Target, the archaeal MazF toxin (transcriptional modulator of MazE) from Euryarchaeota: MTRGDIWLVDLTDAKGHEQRGTRPAIVVGGANGLTLVVPLTSTMSSARFSHTCIISPTRHNGLDVDSVALVFQIVALDRARFRHRIGAVGEPHRLAIVALIRDLLGLD

Starting binder, a 126-residue nanobody: EVQLVESGGGLVQPGGSLRLSCAASGFTFSKSVMSWVRQAPGKGLEWIGRIYRSGITQYNPSLKSLVTISRDNSKNTLYLQMNSLRAEDTATYYCAREELILRGIILLQGKQKIYWGQGTTVTVSS

Backbone model:
């Protein structure tokens, strides 16, 4: 797994406002056997919230429909939750997501 | 106290351009997420876009080609540049500060507190 990869991940145990079910997610980091991801949703109204980023399908990212990266729902997952890789985000989207993570954390 | 004061509204001809300003005070402007929202007569609020502390912008896809949001942190001022204006762009335009409220350990219930400006009216008419 490499930063920028999009994997289908199992979020079955999610509760409340967390994303549930099997979802695409963008790999953004990892440590200690866990992989940090940003989940994607096809619910486009989510793009109204701060710390989100619209990701449109490309030849290389494996998405079928416009999706919203929910940066504010960044989460660390065990490898057992990762089903298979479907593609990768291009550099513009990867850089945009990193900038939103930095803002979320209060980093300059 | 957070204060946001918009200016630069007025009458403009179709096809014209206009730059709105929002003077901000009462918070650390350079570390804030700022946005523009509009409300056409008789319609609901329509989000235009936002700008993050880093200068990264996000726009409503239906407006992306018509607007540019910028900030000048040395002047505590947010800007909205609008081009190729049409009658449908007639609205009251609001500056807003979006503050993400952190609850406990995680932002999973992500609530935003929105601080609104007074609004400035733009009329696009021959």
């Amino acid at each position: 797994m490499t930063r920028g990869d999009i994997w289908l991940v199992d979020l079955t145990d999610a509760k409340g406002h967390e994303q549930r079910g099997t979802r695409p997610a963008i790999v953004v980091g990892g440590a200690n056997g866990l992989t940090l991801v940003v989940p994607l949703t096809s619910t486009m109204s989510s793009a109204r919230f701060s710390h989100t980023c619209i990701i449109s399908p490309t030849r290389h990212n494996g998405l079928d429909v416009d999706s919203v990266a929910l940066v504010f729902q960044i989460v660390a997952l065990d490898r057992a939750r990762f089903r298979h890789r479907i593609g990768a985000v291009g550099e513009p989207h990867r850089l945009a997501i990193v900038a939103l993570i930095r803002d979320l954390l209060g980093l300059d | 106290e957070v204060q946001l004061v918009e200016s630069g509204g007025g009458l403009v001809q179709p096809g014209g351009s206009l730059r709105l300003s929002c003077a901000a005070s009462g918070f650390t402007f350079s570390k804030s997420v700022m946005s523009w929202v509009r409300q056409a007569p008789g319609k609901g609020l329509e989000w235009i876009g936002r700008i993050y502390r880093s200068g990264i912008t996000q726009y409503n896809p239906s407006l992306k080609s018509l607007v540019t949001i910028s900030r000048d942190n040395s002047k505590n001022t947010l800007y909205l540049q609008m081009n190729s204006l049409r009658a449908e762009d007639t609205a009251t335009y609001y500056c807003a500060r979006e503050e993400l409220i952190l609850r406990g350990i995680i932002l999973l219930q992500g609530k935003q507190k929105i601080y609104w400006g007074q609004g400035t009216t733009v009329t696009v008419s021959s």

The site centres on the target's Phe49–His51 loop, its neighbours Arg48 and Thr52, and a helix carrying Ala99, Leu100 and Asp103. The nanobody meets this surface mainly through CDR2, using its Arg50, Tyr52, Arg53, Ile56 and Gln58. From CDR3, Gln112 hydrogen-bonds to target Ser50, while Leu108 and Gln109 rest against target Glu18 and His17.

Residues are numbered sequentially along each chain, not by an antibody scheme. All structures and binding outcomes here are computed, and none is measured. Each step edits the working design, meaning the best one so far.

## Step 1: R50L

Q: Is binding better after R50L, or not?

A: Not better; it is predicted to be worse. In CDR2, Arg50 hydrogen-bonds to the backbone of target Arg48 and Phe49 and lies against target Ser50. A leucine side chain cannot make those bonds, which may be why the variant has no reliable placement on the target. Arg50 stays.

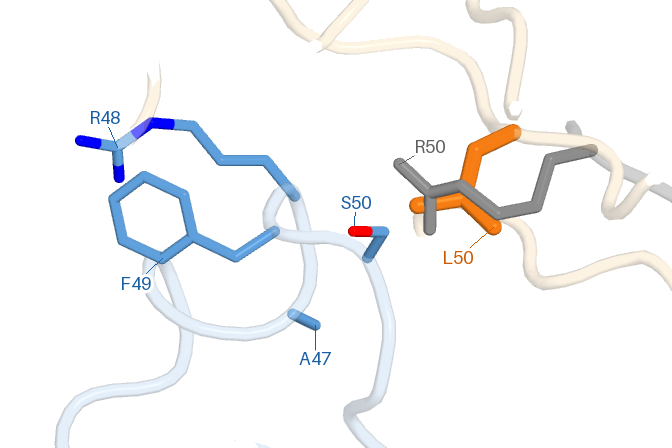
R50L beside target Ala47, Arg48, Phe49 and Ser50, with the old side chain gray, the new one orange and target residues blue. Each close-up shows one of several predicted models, with close polar atoms joined by dashes; only those that persist from model to model count as bonds in the text.

## Step 2: I106A

Q: Can you tell whether I106A improves or worsens binding?

A: Neither; the prediction looks neutral. This CDR3 position makes no lasting contact with the target as isoleucine or as alanine, so trimming it appears to cost the interface nothing. We keep Ile106.

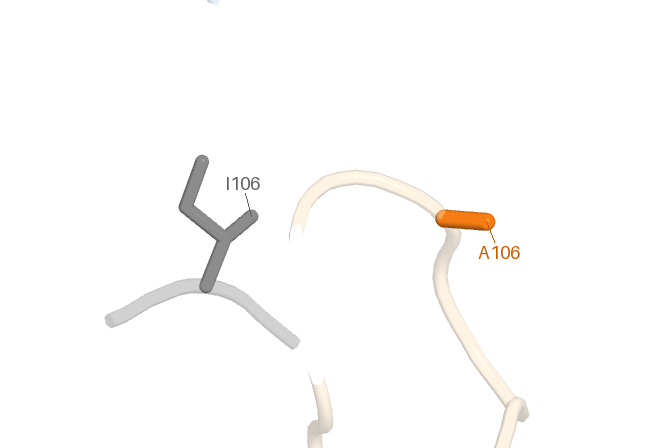
I106A, with the old binder overlaid on the new pose and no target residue near enough to draw.

## Step 3: Q112S

Q: True or false: the Q112S variant would outperform the working design?

A: False, the two are predicted to tie. Gln112 in CDR3 hydrogen-bonds to target Ser50, which the shorter serine only grazes. Elsewhere, binder Trp47 settles against target Arg48, and binder Gln58 gains hydrogen bonds to the backbone of target Ala47 and Phe49. These gains may offset the loss. The edit is not adopted.

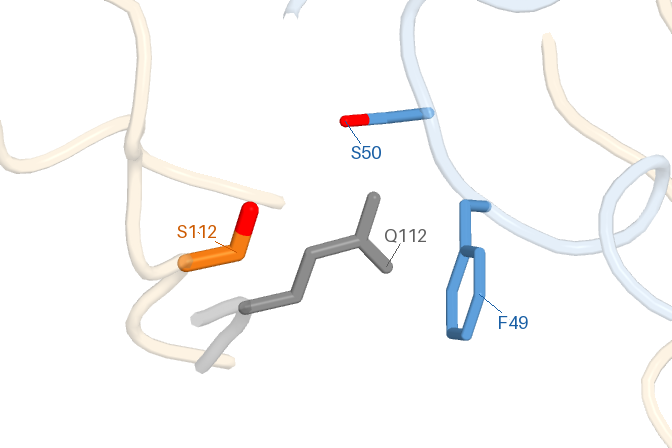
Q112S beside target Phe49 and Ser50.

## Step 4: Y52Q

Q: How does Y52Q compare with the working design?

A: It is predicted to underperform by a wide margin. Tyr52 in CDR2 spans two parts of the target, touching Ser50 and His51 in the loop and Leu100 and Asp103 in the helix, and it hydrogen-bonds to the His51 backbone. The variant cannot be placed with confidence. Glutamine can form hydrogen bonds, but probably cannot replace the broad ring. Tyr52 stays.

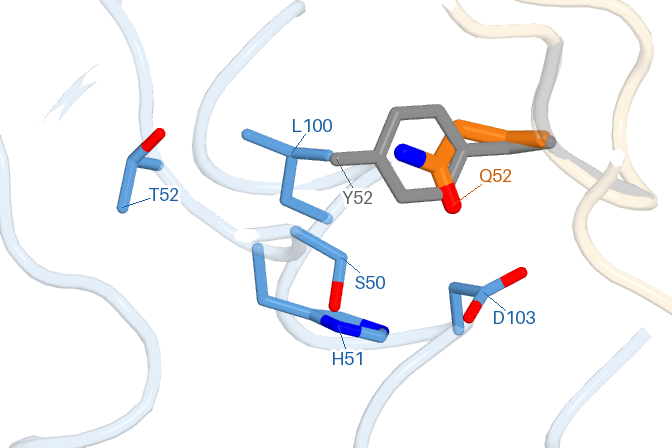
Y52Q overlaid on the earlier pose, among target Ser50, His51, Thr52, Leu100 and Asp103.

## Step 5: R50G

Q: Any binding penalty from R50G?

A: Yes, a large predicted penalty, and no dependable pose emerges. Glycine removes both the group that bonds to the backbone of target Arg48 and Phe49 and the stem that can lean on target Ser50. It may also loosen CDR2. We keep the arginine.

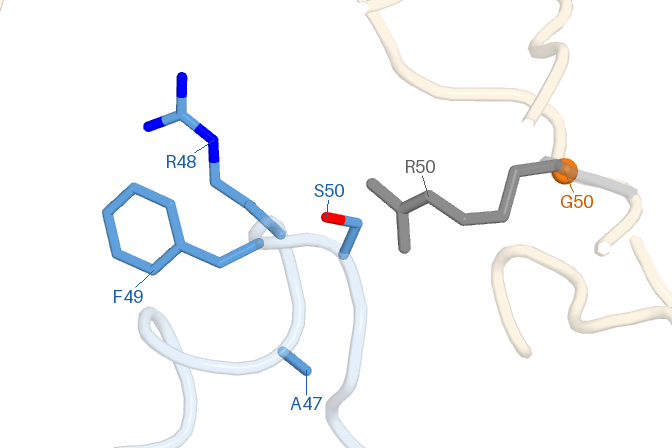
R50G overlaid on the earlier pose, beside target Ala47, Arg48, Phe49 and Ser50.

## Step 6: L107F

Q: True or false: the L107F variant is predicted to bind less tightly than the working design?

A: False; computed binding is roughly equal. Leu107 in CDR3 only brushes target Phe72, and phenylalanine only brushes target Gln73 and Ile74. The larger ring seems to find nowhere to settle, and leucine remains.

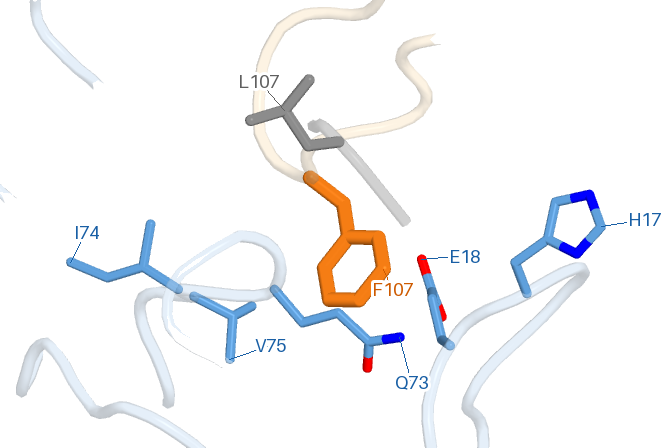
L107F near target His17, Glu18, Gln73, Ile74 and Val75, with the old binder overlaid on the new pose.

## Step 7: Y52A

Q: Is binding better after Y52A, or not?

A: No, it is predicted to be far worse, and the variant's position is uncertain. Alanine's methyl group cannot hydrogen-bond to the backbone of target His51, and it is presumably too small to bridge the target's loop and helix as tyrosine does. The edit is dropped.

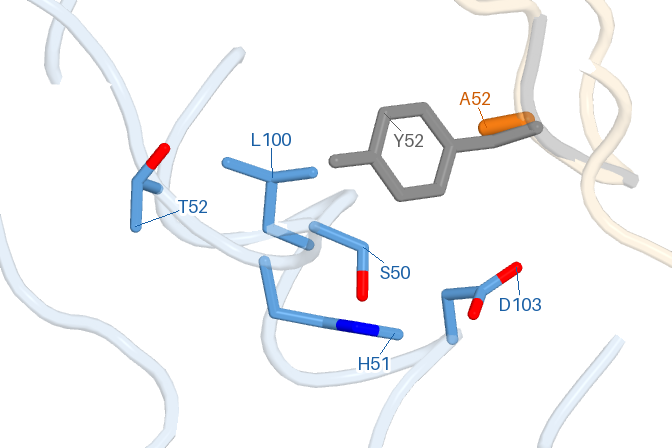
Y52A overlaid on the earlier pose, among target Ser50, His51, Thr52, Leu100 and Asp103.

## Step 8: L107I

Q: Does L107I improve or worsen binding?

A: Neither; it looks neutral in the model. Moving the side chain's branch closer to the backbone gives up a faint touch on target Phe72 and leaves no persistent contact. That touch probably contributes little. The working design is unchanged.

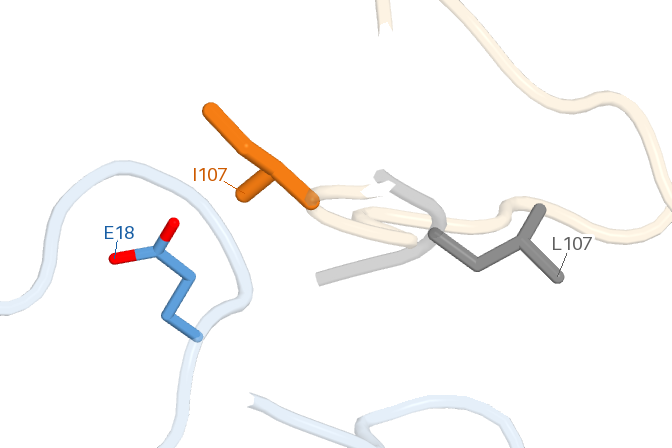
L107I near target Glu18, with the old binder overlaid on the new pose.

## Step 9: Q58L

Q: True or false: the Q58L variant would outperform the working design?

A: False, it is expected to fall far short. Gln58 in CDR2 hydrogen-bonds to the backbone of Thr52, in a target strand. Leucine is similar in size but has no amide, and the variant finds no convincing pose. Exposed target backbone here likely needs a polar partner, so we keep Gln58.

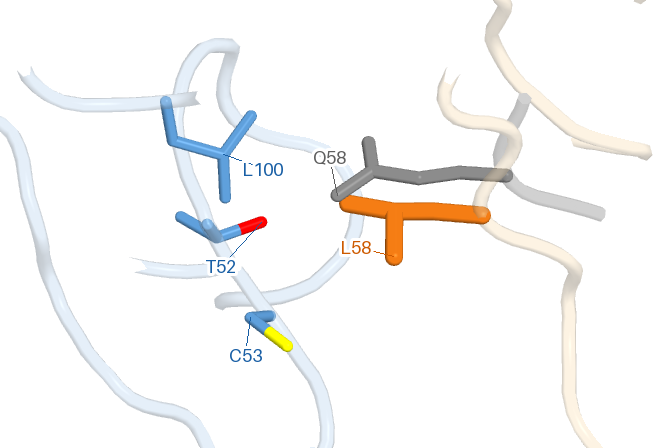
Q58L beside target Thr52, Cys53 and Leu100.

## Step 10: R50I

Q: How would you rate R50I against the working design?

A: It is predicted to underperform, with no trustworthy placement. Like leucine, isoleucine offers hydrocarbon bulk but no side-chain donor for the backbone of target Arg48 and Phe49. Both fare less badly than glycine, suggesting that bulk does part of arginine's job and hydrogen bonding does the rest. Arg50 remains.

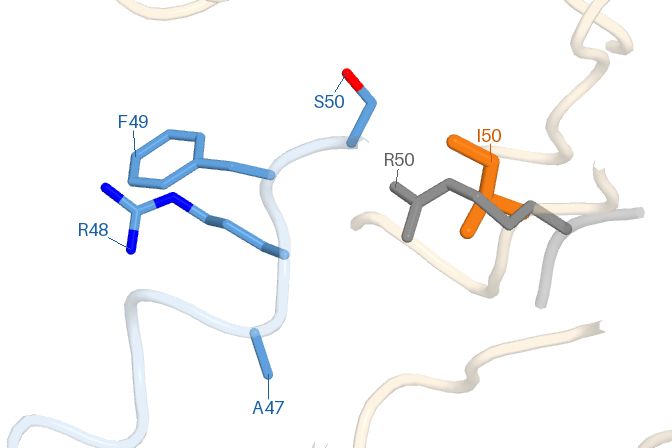
R50I beside target Ala47, Arg48, Phe49 and Ser50.

## Step 11: Y52E

Q: Does Y52E carry any binding penalty?

A: Yes, a heavy one is predicted, and the model cannot settle on a pose. Glutamate removes the ring that lies against target His51 and Leu100. It would also bring a negative charge near target Asp103, a plausible further cost. We keep the tyrosine.

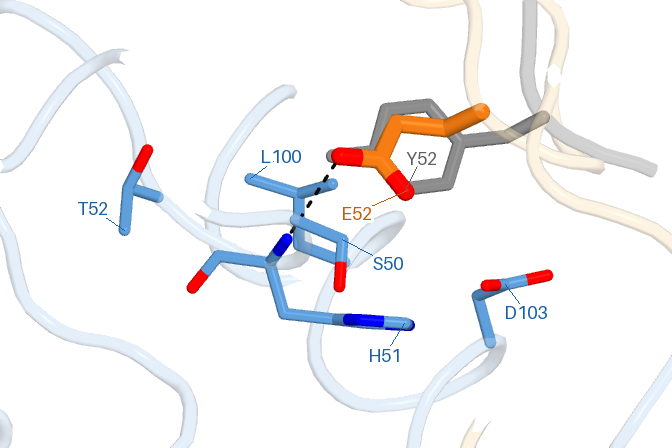
Y52E among target Ser50, His51, Thr52, Leu100 and Asp103.

## Step 12: I56F

Q: True or false: the I56F variant is predicted to bind less tightly than the working design?

A: False; it is predicted to bind more tightly. Ile56 in CDR2 reaches only Ala99 on the target helix, whereas phenylalanine covers target Ala96, Ala99 and Leu100. The small alanines plausibly leave a shallow hydrophobic surface that suits a flat ring. Binder Gln112 also gains contact with target Phe49. I56F joins the working design.

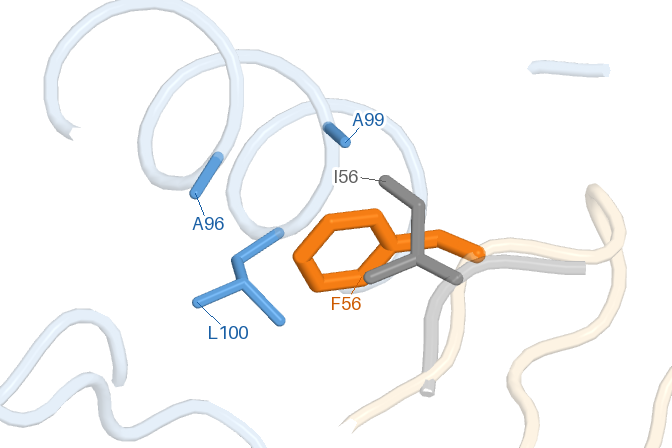
I56F beside target Ala96, Ala99 and Leu100.

## Step 13: L107G

Q: Is binding better after L107G, or not?

A: Better, yes, in the prediction. With Phe56 in place, neither leucine nor glycine here holds a contact with the target, so local contacts do not explain the gain. However, binder Leu100 now rests against target His51. Since phenylalanine and isoleucine are neutral in the earlier steps, glycine's small size or backbone freedom may let CDR3 settle differently. L107G is carried forward.

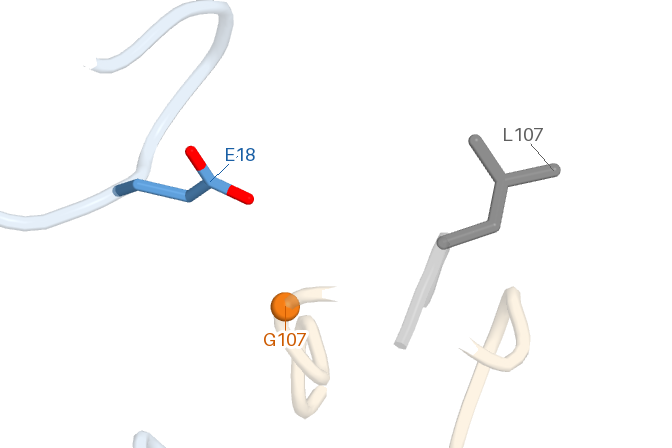
L107G near target Glu18, with the old binder overlaid on the new pose.

## Step 14: G110A

Q: Can you tell whether G110A improves or worsens binding?

A: It improves predicted binding. Gly110 in CDR3 scarcely reaches target Phe72, while alanine sits against it. The added methyl group probably fills a small gap beside this aromatic loop residue. G110A enters the working design.

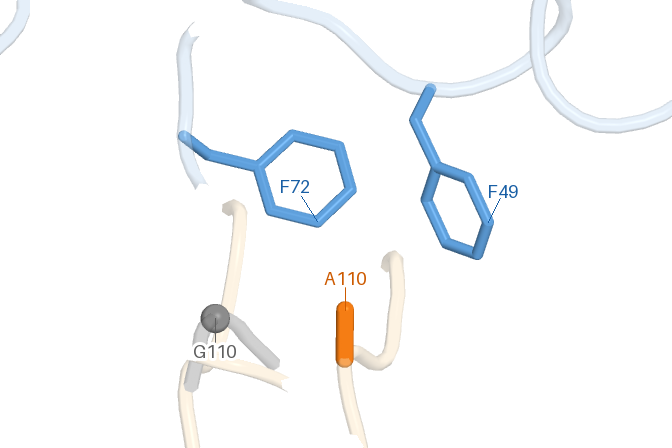
G110A beside target Phe49 and Phe72.

## Step 15: Y52E

Q: True or false: Y52E, now made alongside Phe56, Gly107 and Ala110, would outperform the working design?

A: False, it is predicted to do far worse. This time there is a pose to inspect. Glutamate keeps the hydrogen bond to the target's His51 backbone and still touches target Leu100, but it loses tyrosine's packing against target His51 and Asp103 and puts like charge near that aspartate.

Binder Arg53 also loses its backbone hydrogen bond to target Asp103 and its contact with target Gly106, and binder Phe56 leaves target Ala99. New contacts from binder Trp47 to target Ala47 and Arg48, and from binder Arg50 to the Ala47 backbone, do not compensate. The pattern suggests a weakened hold on the helix, and the edit is dropped.

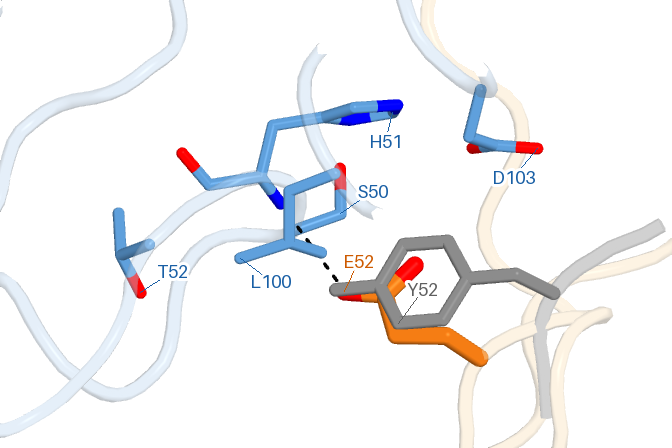
Y52E beside target Ser50, His51, Thr52, Leu100 and Asp103.

## Step 16: Q112Y

Q: How does Q112Y fare against the working design?

A: It is predicted to underperform badly. Gln112 now lies against target Phe49 and hydrogen-bonds to the backbone of target Ser50. Tyrosine keeps both interactions, adds a hydrogen bond to Ser50, and presses against target Ser50 and Phe72. Binder Arg53 gains contact with target Asp103 too. These contacts do not explain the loss, and a busier interface need not be a better one. Gln112 stays.

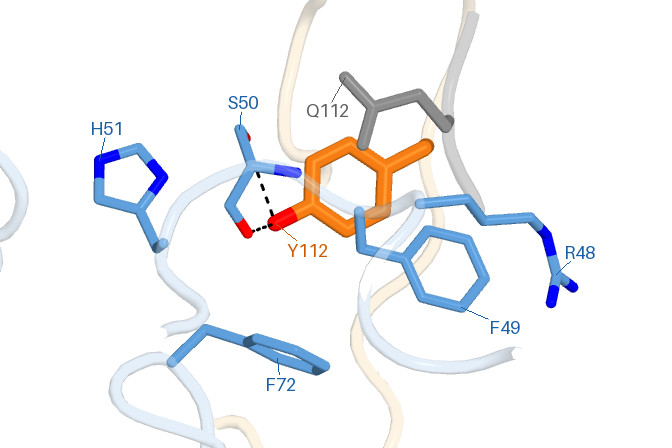
Q112Y among target Arg48, Phe49, Ser50, His51 and Phe72.

## Step 17: Y52N

Q: Any binding penalty from Y52N?

A: Yes, the computed penalty is large, and the pose is unresolved. Asparagine is polar but probably too short to reach from target His51 to target Leu100 and Asp103. As with glutamine and alanine, no charge is introduced, so the missing tyrosine ring is the likeliest common cause. We keep Tyr52.

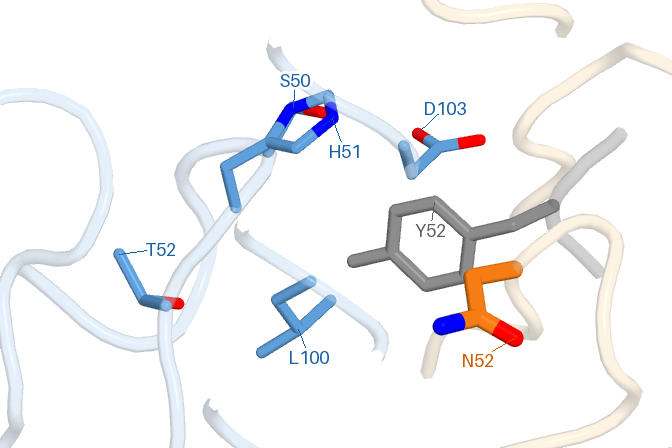
Y52N among target Ser50, His51, Thr52, Leu100 and Asp103.

## Step 18: I106V

Q: True or false: the I106V variant is predicted to bind less tightly than the working design?

A: False; modelled binding is about equal. In the current design, Ile106 rests against Val75 in a target strand. Valine, one carbon smaller, only skims target Phe72, Gln73 and Val75, so close packing here seems to matter little. Ile106 is retained.

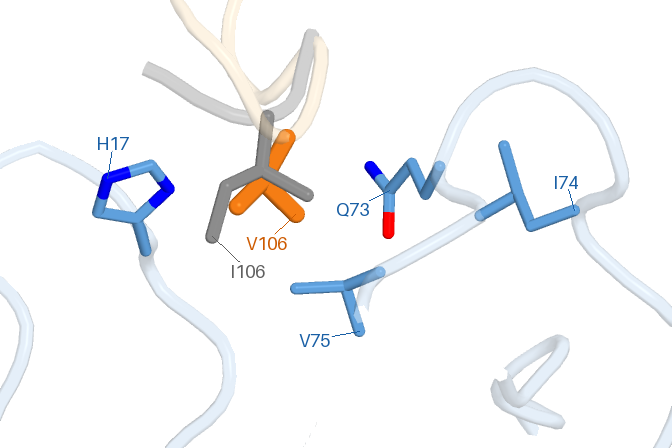
I106V near target His17, Gln73, Ile74 and Val75.

## The resulting design

The best design overall carries I56F, L107G and G110A. It is predicted to bind far better than the starting nanobody, with moderate confidence in the modelled interface.

Final sequence: EVQLVESGGGLVQPGGSLRLSCAASGFTFSKSVMSWVRQAPGKGLEWIGRIYRSGFTQYNPSLKSLVTISRDNSKNTLYLQMNSLRAEDTATYYCAREELILRGIIGLQAKQKIYWGQGTTVTVSS

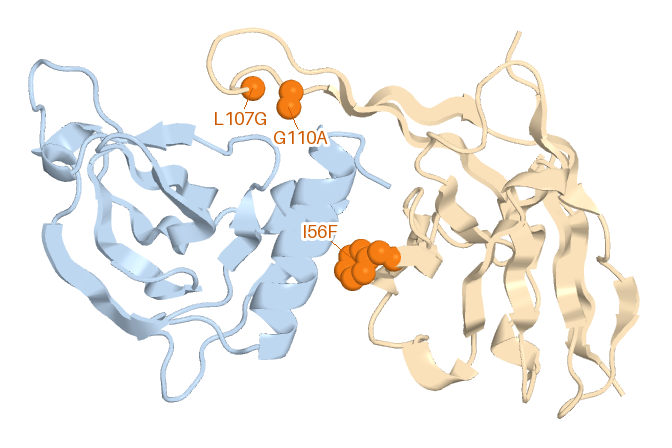
The whole final complex, with the target pale blue, the binder pale orange and the edits I56F, L107G and G110A marked as orange spheres.

## What this target wants

The predictions favor a CDR2 that pairs with exposed target backbone: Arg50 with target Arg48, Tyr52 with target His51, and Gln58 with target Thr52. They also favor aromatic rings against the target helix, with Tyr52 bridging from the loop and Phe56 covering target Ala96, Ala99 and Leu100. Binder Arg53 forms a salt bridge with target Asp103 in the final model, though no edit tests its importance.

In CDR3, the predictions favor glycine at 107, perhaps for loop shape, and alanine at 110 against target Phe72. Position 106 tolerates smaller hydrophobic side chains. Position 112 suits glutamine, with serine doing about as well in the starting design.

By the same predictions, the binder changes to avoid are aliphatic residues or glycine at 50, leucine at 58, tyrosine at 112, and trading the ring at 52 for a small, amide or acidic side chain.